The target is the beta subunit of an aromatic-ring-hydroxylating dioxygenase from Pseudomonadota: MTADHTRVCDLLAEYGALIDLGKFYEWLDLFAEDCRYQILPRENFDRGLPAALVYCDSRAMLEDRIRALREANKYNIHTDRHVIGLPRILDDGLAVEAPFAVYQTDQEGETRLFATGLYRDQLEISGPRLKIRDKLILLDTFAIPSLLATPL

The starting design is a 63-residue minibinder: GGYYELIVSKEVYEEFVKSGKLEKYNMVKLYESKKSDTVVLRVPVKDLDEVIEIYEEFEKVLN

The two are predicted to dock like this:
Amino acid sequence: MTADHTRVCDLLAEYGALIDLGKFYEWLDLFAEDCRYQILPRENFDRGLPAALVYCDSRAMLEDRIRALREANKYNIHTDRHVIGLPRILDDGLAVEAPFAVYQTDQEGETRLFATGLYRDQLEISGPRLKIRDKLILLDTFAIPSLLATPL
Amino acid sequence: GGYYELIVSKEVYEEFVKSGKLEKYNMVKLYESKKSDTVVLRVPVKDLDEVIEIYEEFEKVLN
Repeated sequence: MTADHTRVCDLLAEYGALIDLGKFYEWLDLFAEDCRYQILPRENFDRGLPAALVYCDSRAMLEDRIRALREANKYNIHTDRHVIGLPRILDDGLAVEAPFAVYQTDQEGETRLFATGLYRDQLEISGPRLKIRDKLILLDTFAIPSLLATPL
Repeated sequence: GGYYELIVSKEVYEEFVKSGKLEKYNMVKLYESKKSDTVVLRVPVKDLDEVIEIYEEFEKVLN
């Protein structure tokens, strides 16, 4: 069974919207309990390096990261905007790719490109819903971030 | 300056402990996964070249 393209688009739209609205616990509910979430520079992925900027292998671990992020954001107010491109559904029907960009606007009203890359997601069907089993976020940059930011 | 998270097998982690590499690279254990039998280590690095250098040390332990 394959994921319907419309359902995948709806999931990705909700994904970005929940992050951008700061609804992080609703965003966490998009993930399977036994999920994986990784942020890798593309070079690390291409080389097969087991090194990440962020690595979580469960929803509980991801939640712990969100708690830390929320504390940091009390001291660094900003507005995030996810722009997520049209997804491609790959061979097994539940593997999905989509390009993305995240813009950040600071309290002075200055908007900058914060991150760009590719989602490589493995989805699972859970009753009437799609859940994220594995989210791999491939960043186009190889720079190491120096500031705590937002979920990508 | 920043941090990278290195995902290593429990076996490699134990060898890093024995060889003093945790102290050498100022690594901190963040998490142990029974799901994948791995350990996640946070390591301070200044750039990607340092990450690659440290990863090459991991490969020496695996081989």

The site centres on a target strand running from A51 to C56, preceded by L49 and P50 in a loop. Around it lie Q38, L40 and P41 in strand structure, N44, M61 and R65 in helices, and the loop residues D34, C35, D57, I144 and S146.

All structures and outcomes here are computed, and none of these binders has been made or assayed. Each round makes replacements in the incumbent, the best binder so far, and is compared with it. The first incumbent is the starting design, which the modelling cannot place reliably on the target.

## Round 1: Y4L

Y4L, in the binder's first strand, underperforms in silico. Leucine trades an aromatic ring and hydroxyl for a smaller aliphatic group, but neither version settles into a dependable pose, so no contacts can explain the result. The starting design stays.

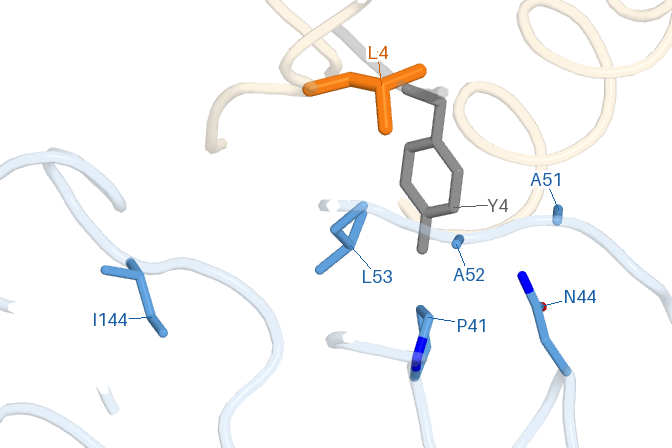
Y4L near target P41, A51 and L53, with the old side chain gray, the new one orange and target residues blue. In every panel, a dashed line is a polar contact in that particular model; the text counts only contacts that most of the models share.

## Round 2: E5M/I7H/K35R

With E5M/I7H/K35R, predicted affinity is lower. Two replacements fall in the first strand and one in a loop. The binder's placement remains uncertain, their effects cannot be separated, and none is kept.

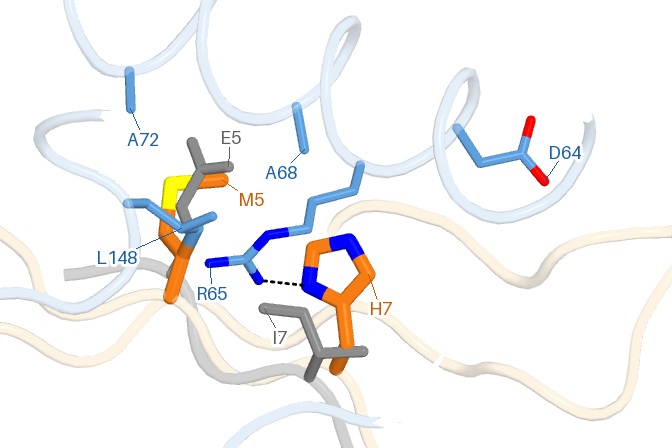
E5M and I7H near target D64, R65 and A68, with the old binder laid onto the new pose.

## Round 3: V45K

V45K, in the third helix, is expected to enhance affinity greatly and becomes the incumbent. The binder now has a well-defined pose, yet the lysine only grazes target F142, too little to explain the gain.

The main contacts lie elsewhere. The binder's first strand pairs with the target strand through backbone hydrogen bonds, from binder E5 to target A52 and from binder I7 to target P50. Binder E5 also forms a salt bridge with target R65.

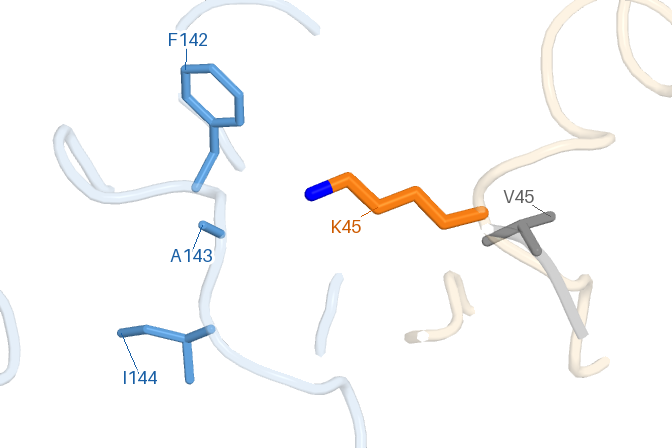
V45K beside target F142, A143 and I144.

## Round 4: Y4R/E5M/K45L

The modelled interface deteriorates sharply with Y4R/E5M/K45L, and the defined pose disappears. Arginine puts a charge where binder Y4 lies against nonpolar target P41, A51 and L53. Methionine cannot make the salt bridge to target R65, and leucine undoes the lysine just gained. Any of these could be responsible, and all are dropped.

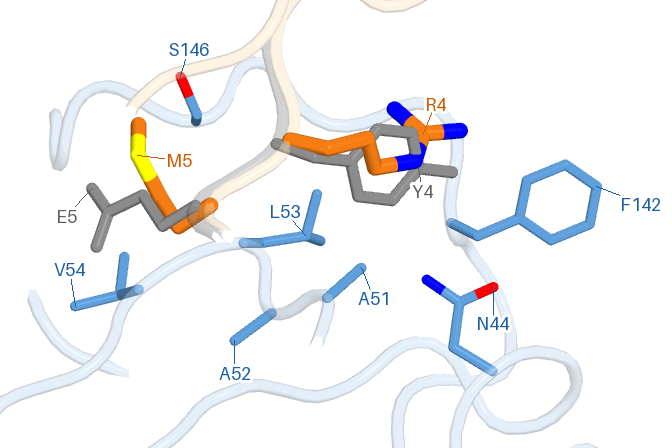
Y4R and E5M near target A51, A52, L53 and V54, with the variant laid onto the earlier pose.

## Round 5: E5D

E5D is expected to reduce affinity. Aspartate keeps the hydrogen bonds to the backbone of target A52 and Y55, and rests against that tyrosine. It loses the salt bridge to target R65 and the packing on L53 and V54, while binder L48 leaves target A51. The charge is unchanged, so glutamate's extra methylene probably supplies necessary reach. Glutamate stays.

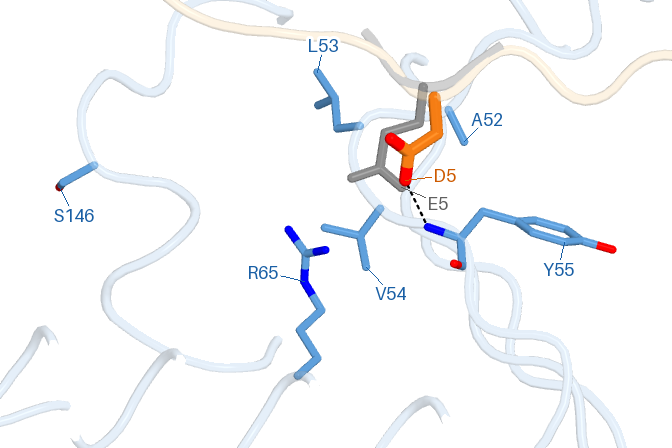
E5D with target A52, L53, V54, Y55 and R65.

## Round 6: E5D/L6E/S33E

E5D/L6E/S33E underperforms badly in silico, leaving no reliable pose, and is discarded. In the incumbent, binder L6 covers target P50 and A51, and binder S33 hydrogen-bonds to target D57. The new glutamates would put charge on a nonpolar patch and an acid beside an acid. E5D alone costs less, so one or both probably add to the damage.

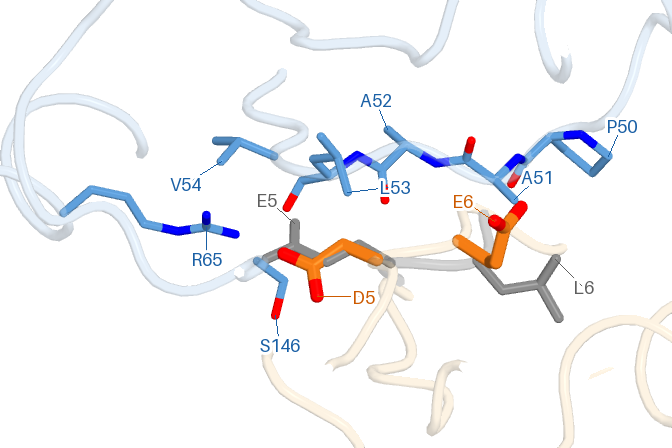
E5D and L6E near target P50, A51 and R65, with the variant laid onto the earlier pose.

## Round 7: Y3S

Y3S leaves predicted affinity about level. Binder Y3 only brushes target L53 and S146, and serine retains a faint contact with L53. The ring appears to contribute little at this end of the first strand. The incumbent is unchanged.

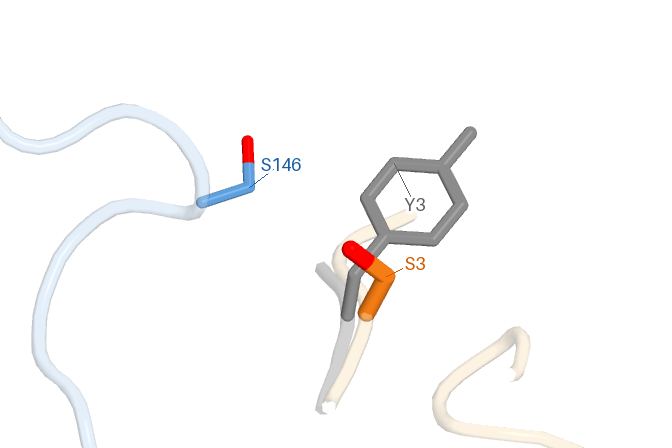
Y3S near target S146.

## Round 8: Y55V

Y55V, in the binder's third helix, performs on a par with the incumbent in silico. Valine gives up the tyrosine's packing on target P50. Meanwhile binder Y4 reaches target N44 and binder D49 forms a salt bridge with target R47, which may offset the loss. The replacement is not adopted.

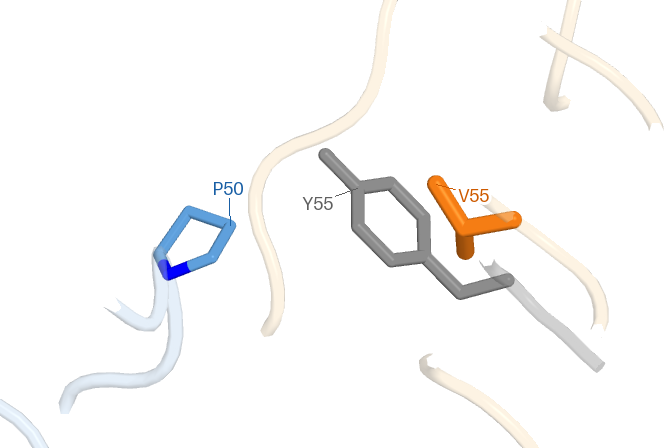
Binder Y55V beside target P50.

## Round 9: Y4F/L30P/L48F

Predicted affinity is far lower with Y4F/L30P/L48F, and the pose becomes uncertain. Y4F removes only a hydroxyl. Binder L30 makes marginal contact with target R65, but proline could disrupt the second strand, where it sits. Phenylalanine may also be too bulky where binder L48 meets target A51. No single cause is isolated, and the set is rejected.

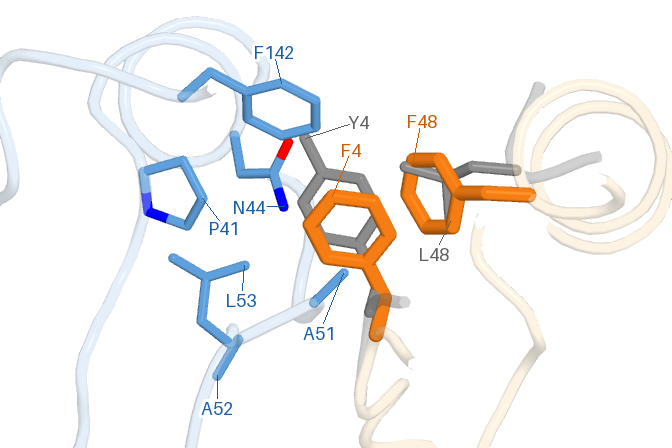
Y4F and L48F near target P41, A51, L53 and F142.

## Round 10: I7F

With I7F the modelled interface improves, giving a new incumbent. Isoleucine packs against target P50 and Y55. Phenylalanine keeps those contacts and the backbone hydrogen bond to P50, and extends to target L40, A51 and A52. Its broad ring seems to fill this hydrophobic recess more completely.

Further away, binder Y31 gains hydrogen bonds to the backbone of target Y55 and D57, and binder K35 to that of target C35.

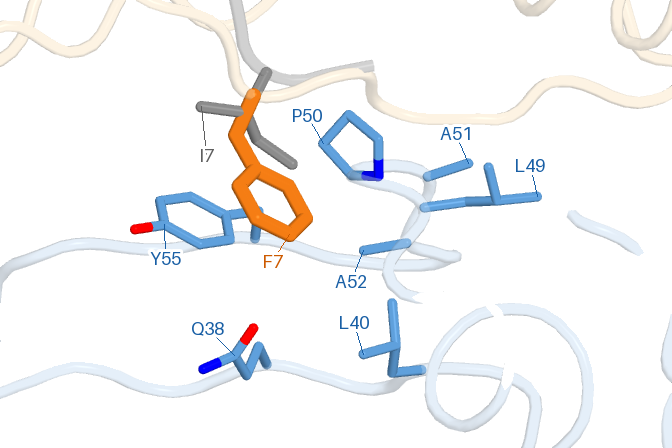
I7F among target L40, P50, A51, A52 and Y55.

## Round 11: L22M

The modelled interface is essentially unchanged by L22M. This position in the second helix makes no persistent target contact with either side chain, which fits the neutral result. Leucine remains.

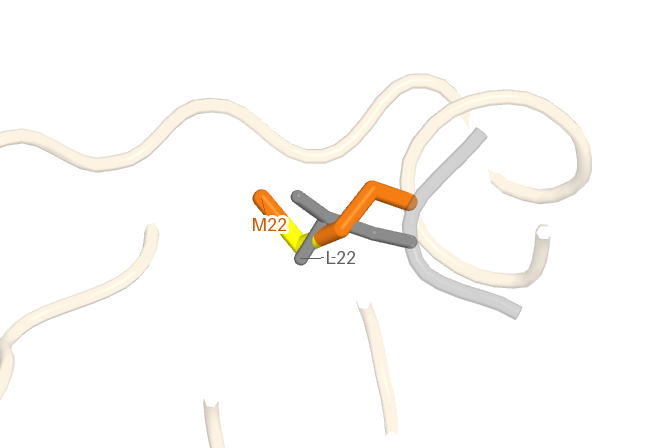
L22M, with no target residue close enough to be drawn.

## Round 12: Y4M/L48I/I52L

Y4M/L48I/I52L outperforms the incumbent in silico, and all three replacements are carried forward. Binder M4 keeps the tyrosine's contacts with target P41, A51 and L53 and adds A52. In the third helix, binder I48 sits on target A51 as leucine does, while binder L52 keeps target L49 and adds A51. The gain plausibly comes from a closer nonpolar fit around the target strand, though no one replacement can take the credit.

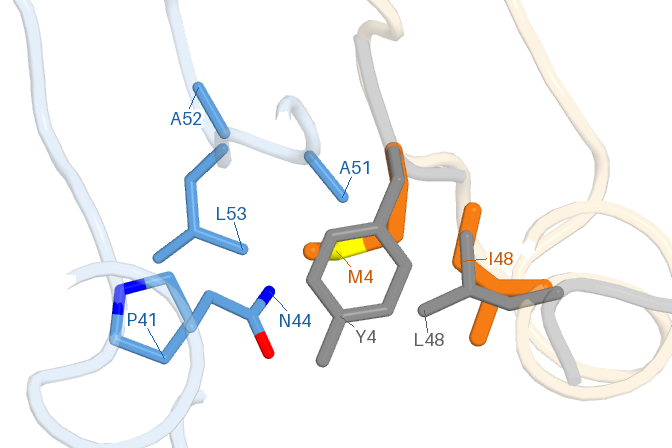
Y4M and L48I near target P41, A51, A52 and L53.

## Round 13: K45E

K45E makes no appreciable difference to predicted affinity and is not kept. The lysine's light touch, now on target I144, disappears. Binder L52 gains target P50 while binder L6 loses target A51. Since reversing the charge is tolerated, the benefit of V45K is unlikely to depend on positive charge. A polar residue may simply suit this position better than valine.

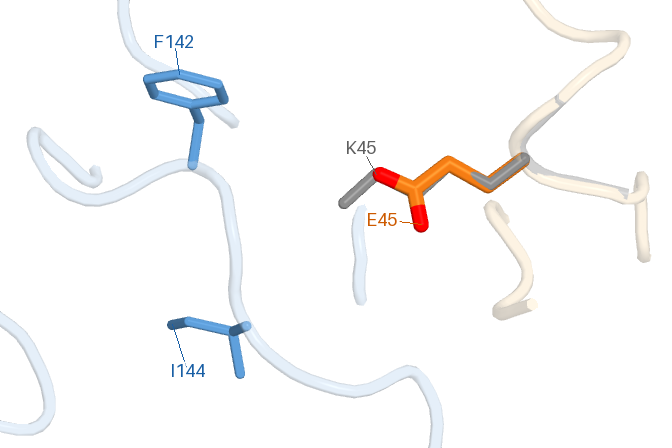
K45E near target F142 and I144.

## Round 14: F7I

Predicted affinity is lower with the reversion F7I. The backbone hydrogen bond to target P50 survives, but packing shrinks to target P50 and Y55. Among other shifts, binder L6 loses target A51 and binder Y31 loses its bond to target D57. The ring's advantage holds in this newer background, so phenylalanine stays.

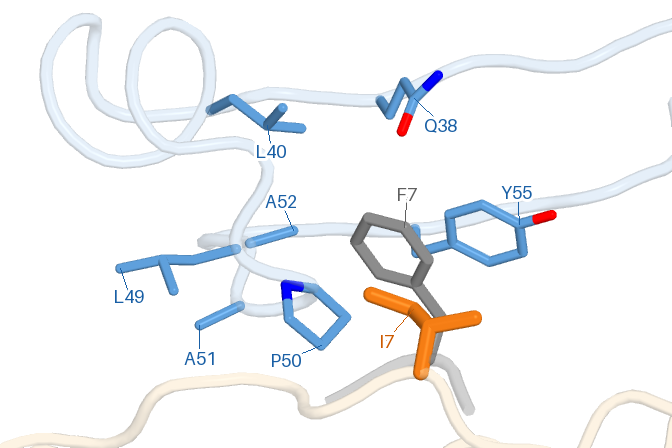
F7I among target L40, P50, A51, A52 and Y55.

## Round 15: E5I

E5I is expected to reduce affinity severely, and the binder can no longer be placed with confidence. Isoleucine generally suits strands, but its side chain offers neither a salt bridge to target R65 nor a hydrogen bond to the backbone of target Y55. Together with E5D, this suggests the position needs both an acidic group and sufficient length. Glutamate is retained.

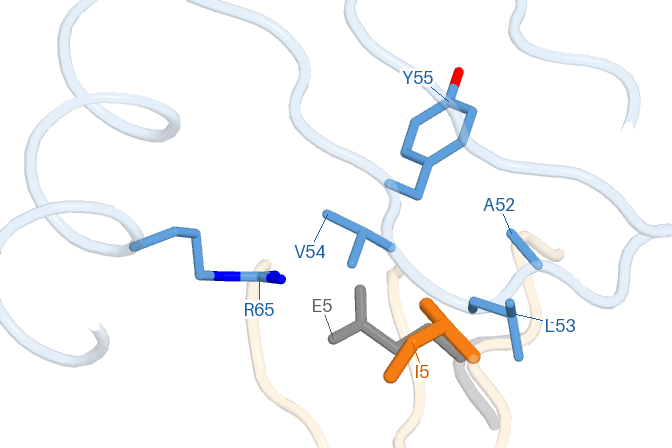
E5I near target V54, Y55 and R65, with the variant laid onto the earlier pose.

## Round 16: F7K

F7K makes the modelled interface deteriorate markedly and is rejected. Lysine keeps the backbone hydrogen bond to target P50 but packs only against target Y55. Binder L52 also shifts from target L49 to P50. The penalty exceeds that of isoleucine, probably because a charged group enters a nonpolar recess while also leaving it underfilled.

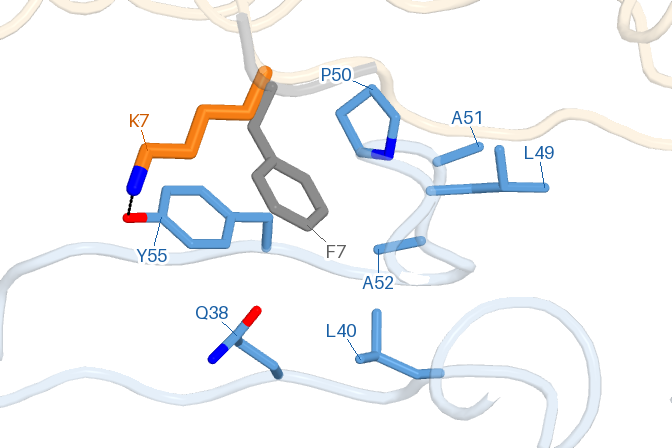
F7K among target L40, P50, A52 and Y55.

## Round 17: E5M/L6Y/S33Y

E5M/L6Y/S33Y underperforms by a wide margin in silico, with no dependable pose. Losing the glutamate may be enough, as it is with E5I. The tyrosines could also crowd the binder's contacts with target P50, A51 and D57, but their separate effects are unknown. The incumbent stands.

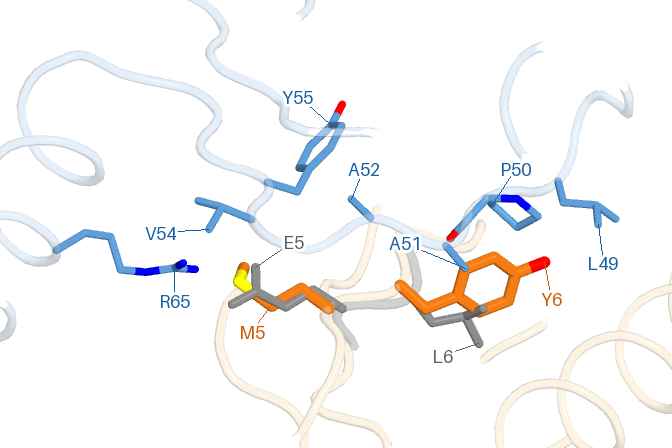
E5M and L6Y near target P50, A51 and R65, with the variant laid onto the earlier pose.

## Round 18: F7L

For F7L, predicted affinity is lower. Like isoleucine, leucine keeps the backbone hydrogen bond and packs on target P50 and Y55, but misses L40, A51 and A52. Binder L6 again loses target A51. Hydrophobicity alone seems insufficient without the ring's size and shape, and phenylalanine is kept.

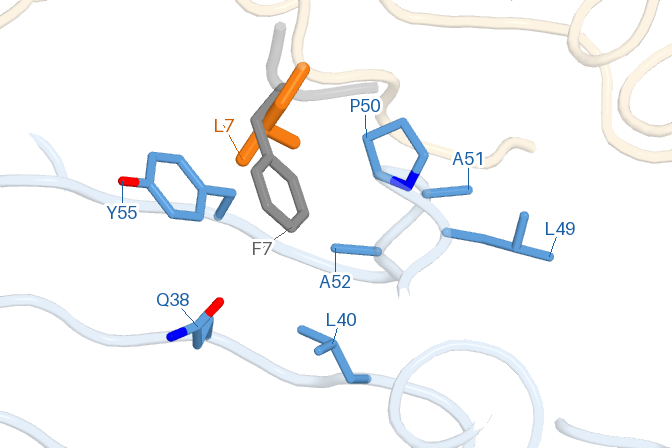
F7L among target L40, P50, A51, A52 and Y55.

## Round 19: T38N

T38N, in the third strand, is expected to reduce affinity. Threonine scarcely meets target Y55, whereas asparagine hydrogen-bonds to it, so the contacts do not explain the decline. Asparagine's weaker preference for strands is one possible cause. Threonine stays.

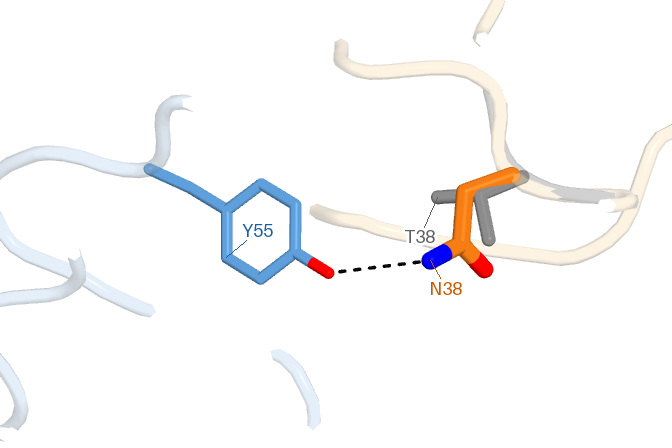
Binder T38N beside target Y55.

## What the target favors

The best design is the incumbent from round 12, carrying Y4M/I7F/V45K/L48I/I52L. It has a confidently modelled interface and far outperforms the starting design in silico.

Its sequence is: GGYMELFVSKEVYEEFVKSGKLEKYNMVKLYESKKSDTVVLRVPKKDIDEVLEIYEEFEKVLN

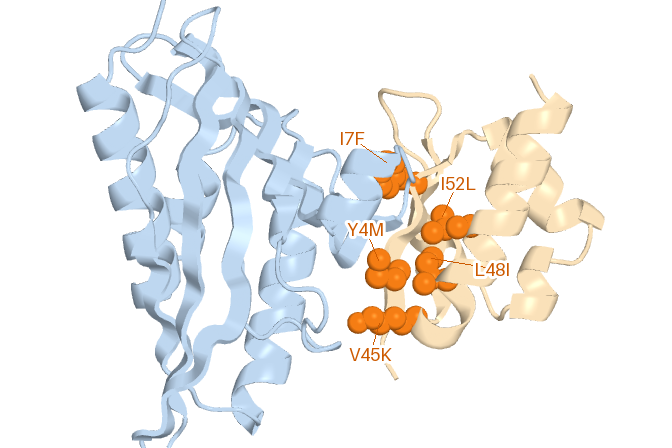
The final complex, with the target pale blue, the binder pale orange and side chains that differ from the start as orange spheres.

The predictions favor a binder strand that pairs with the target backbone at P50 and A52, with binder positions 4 to 7 carrying the interface. Position 5 calls for glutamate, long enough to reach target R65. Position 7 does best with phenylalanine, which spans target L40, P50, A51, A52 and Y55. Binder M4, L6, I48 and L52 supply nonpolar cover around target A51, although their individual contributions are unresolved.

Binder Y31, S33 and K35 add hydrogen bonds around target D57, and binder V40 rests on target Y55, but none is tested alone. Binder position 45 accepts lysine or glutamate, and lysine is strongly favored over the original valine. Binder positions 3, 22 and 55 tolerate the replacements tried.

The predictions argue against shortening or removing the acid at binder position 5, placing a smaller aliphatic or charged residue at 7, and using asparagine at 38. Charges at 4 or 6, an acid at 33 and proline at 30 also warrant caution, though they appear only in combinations.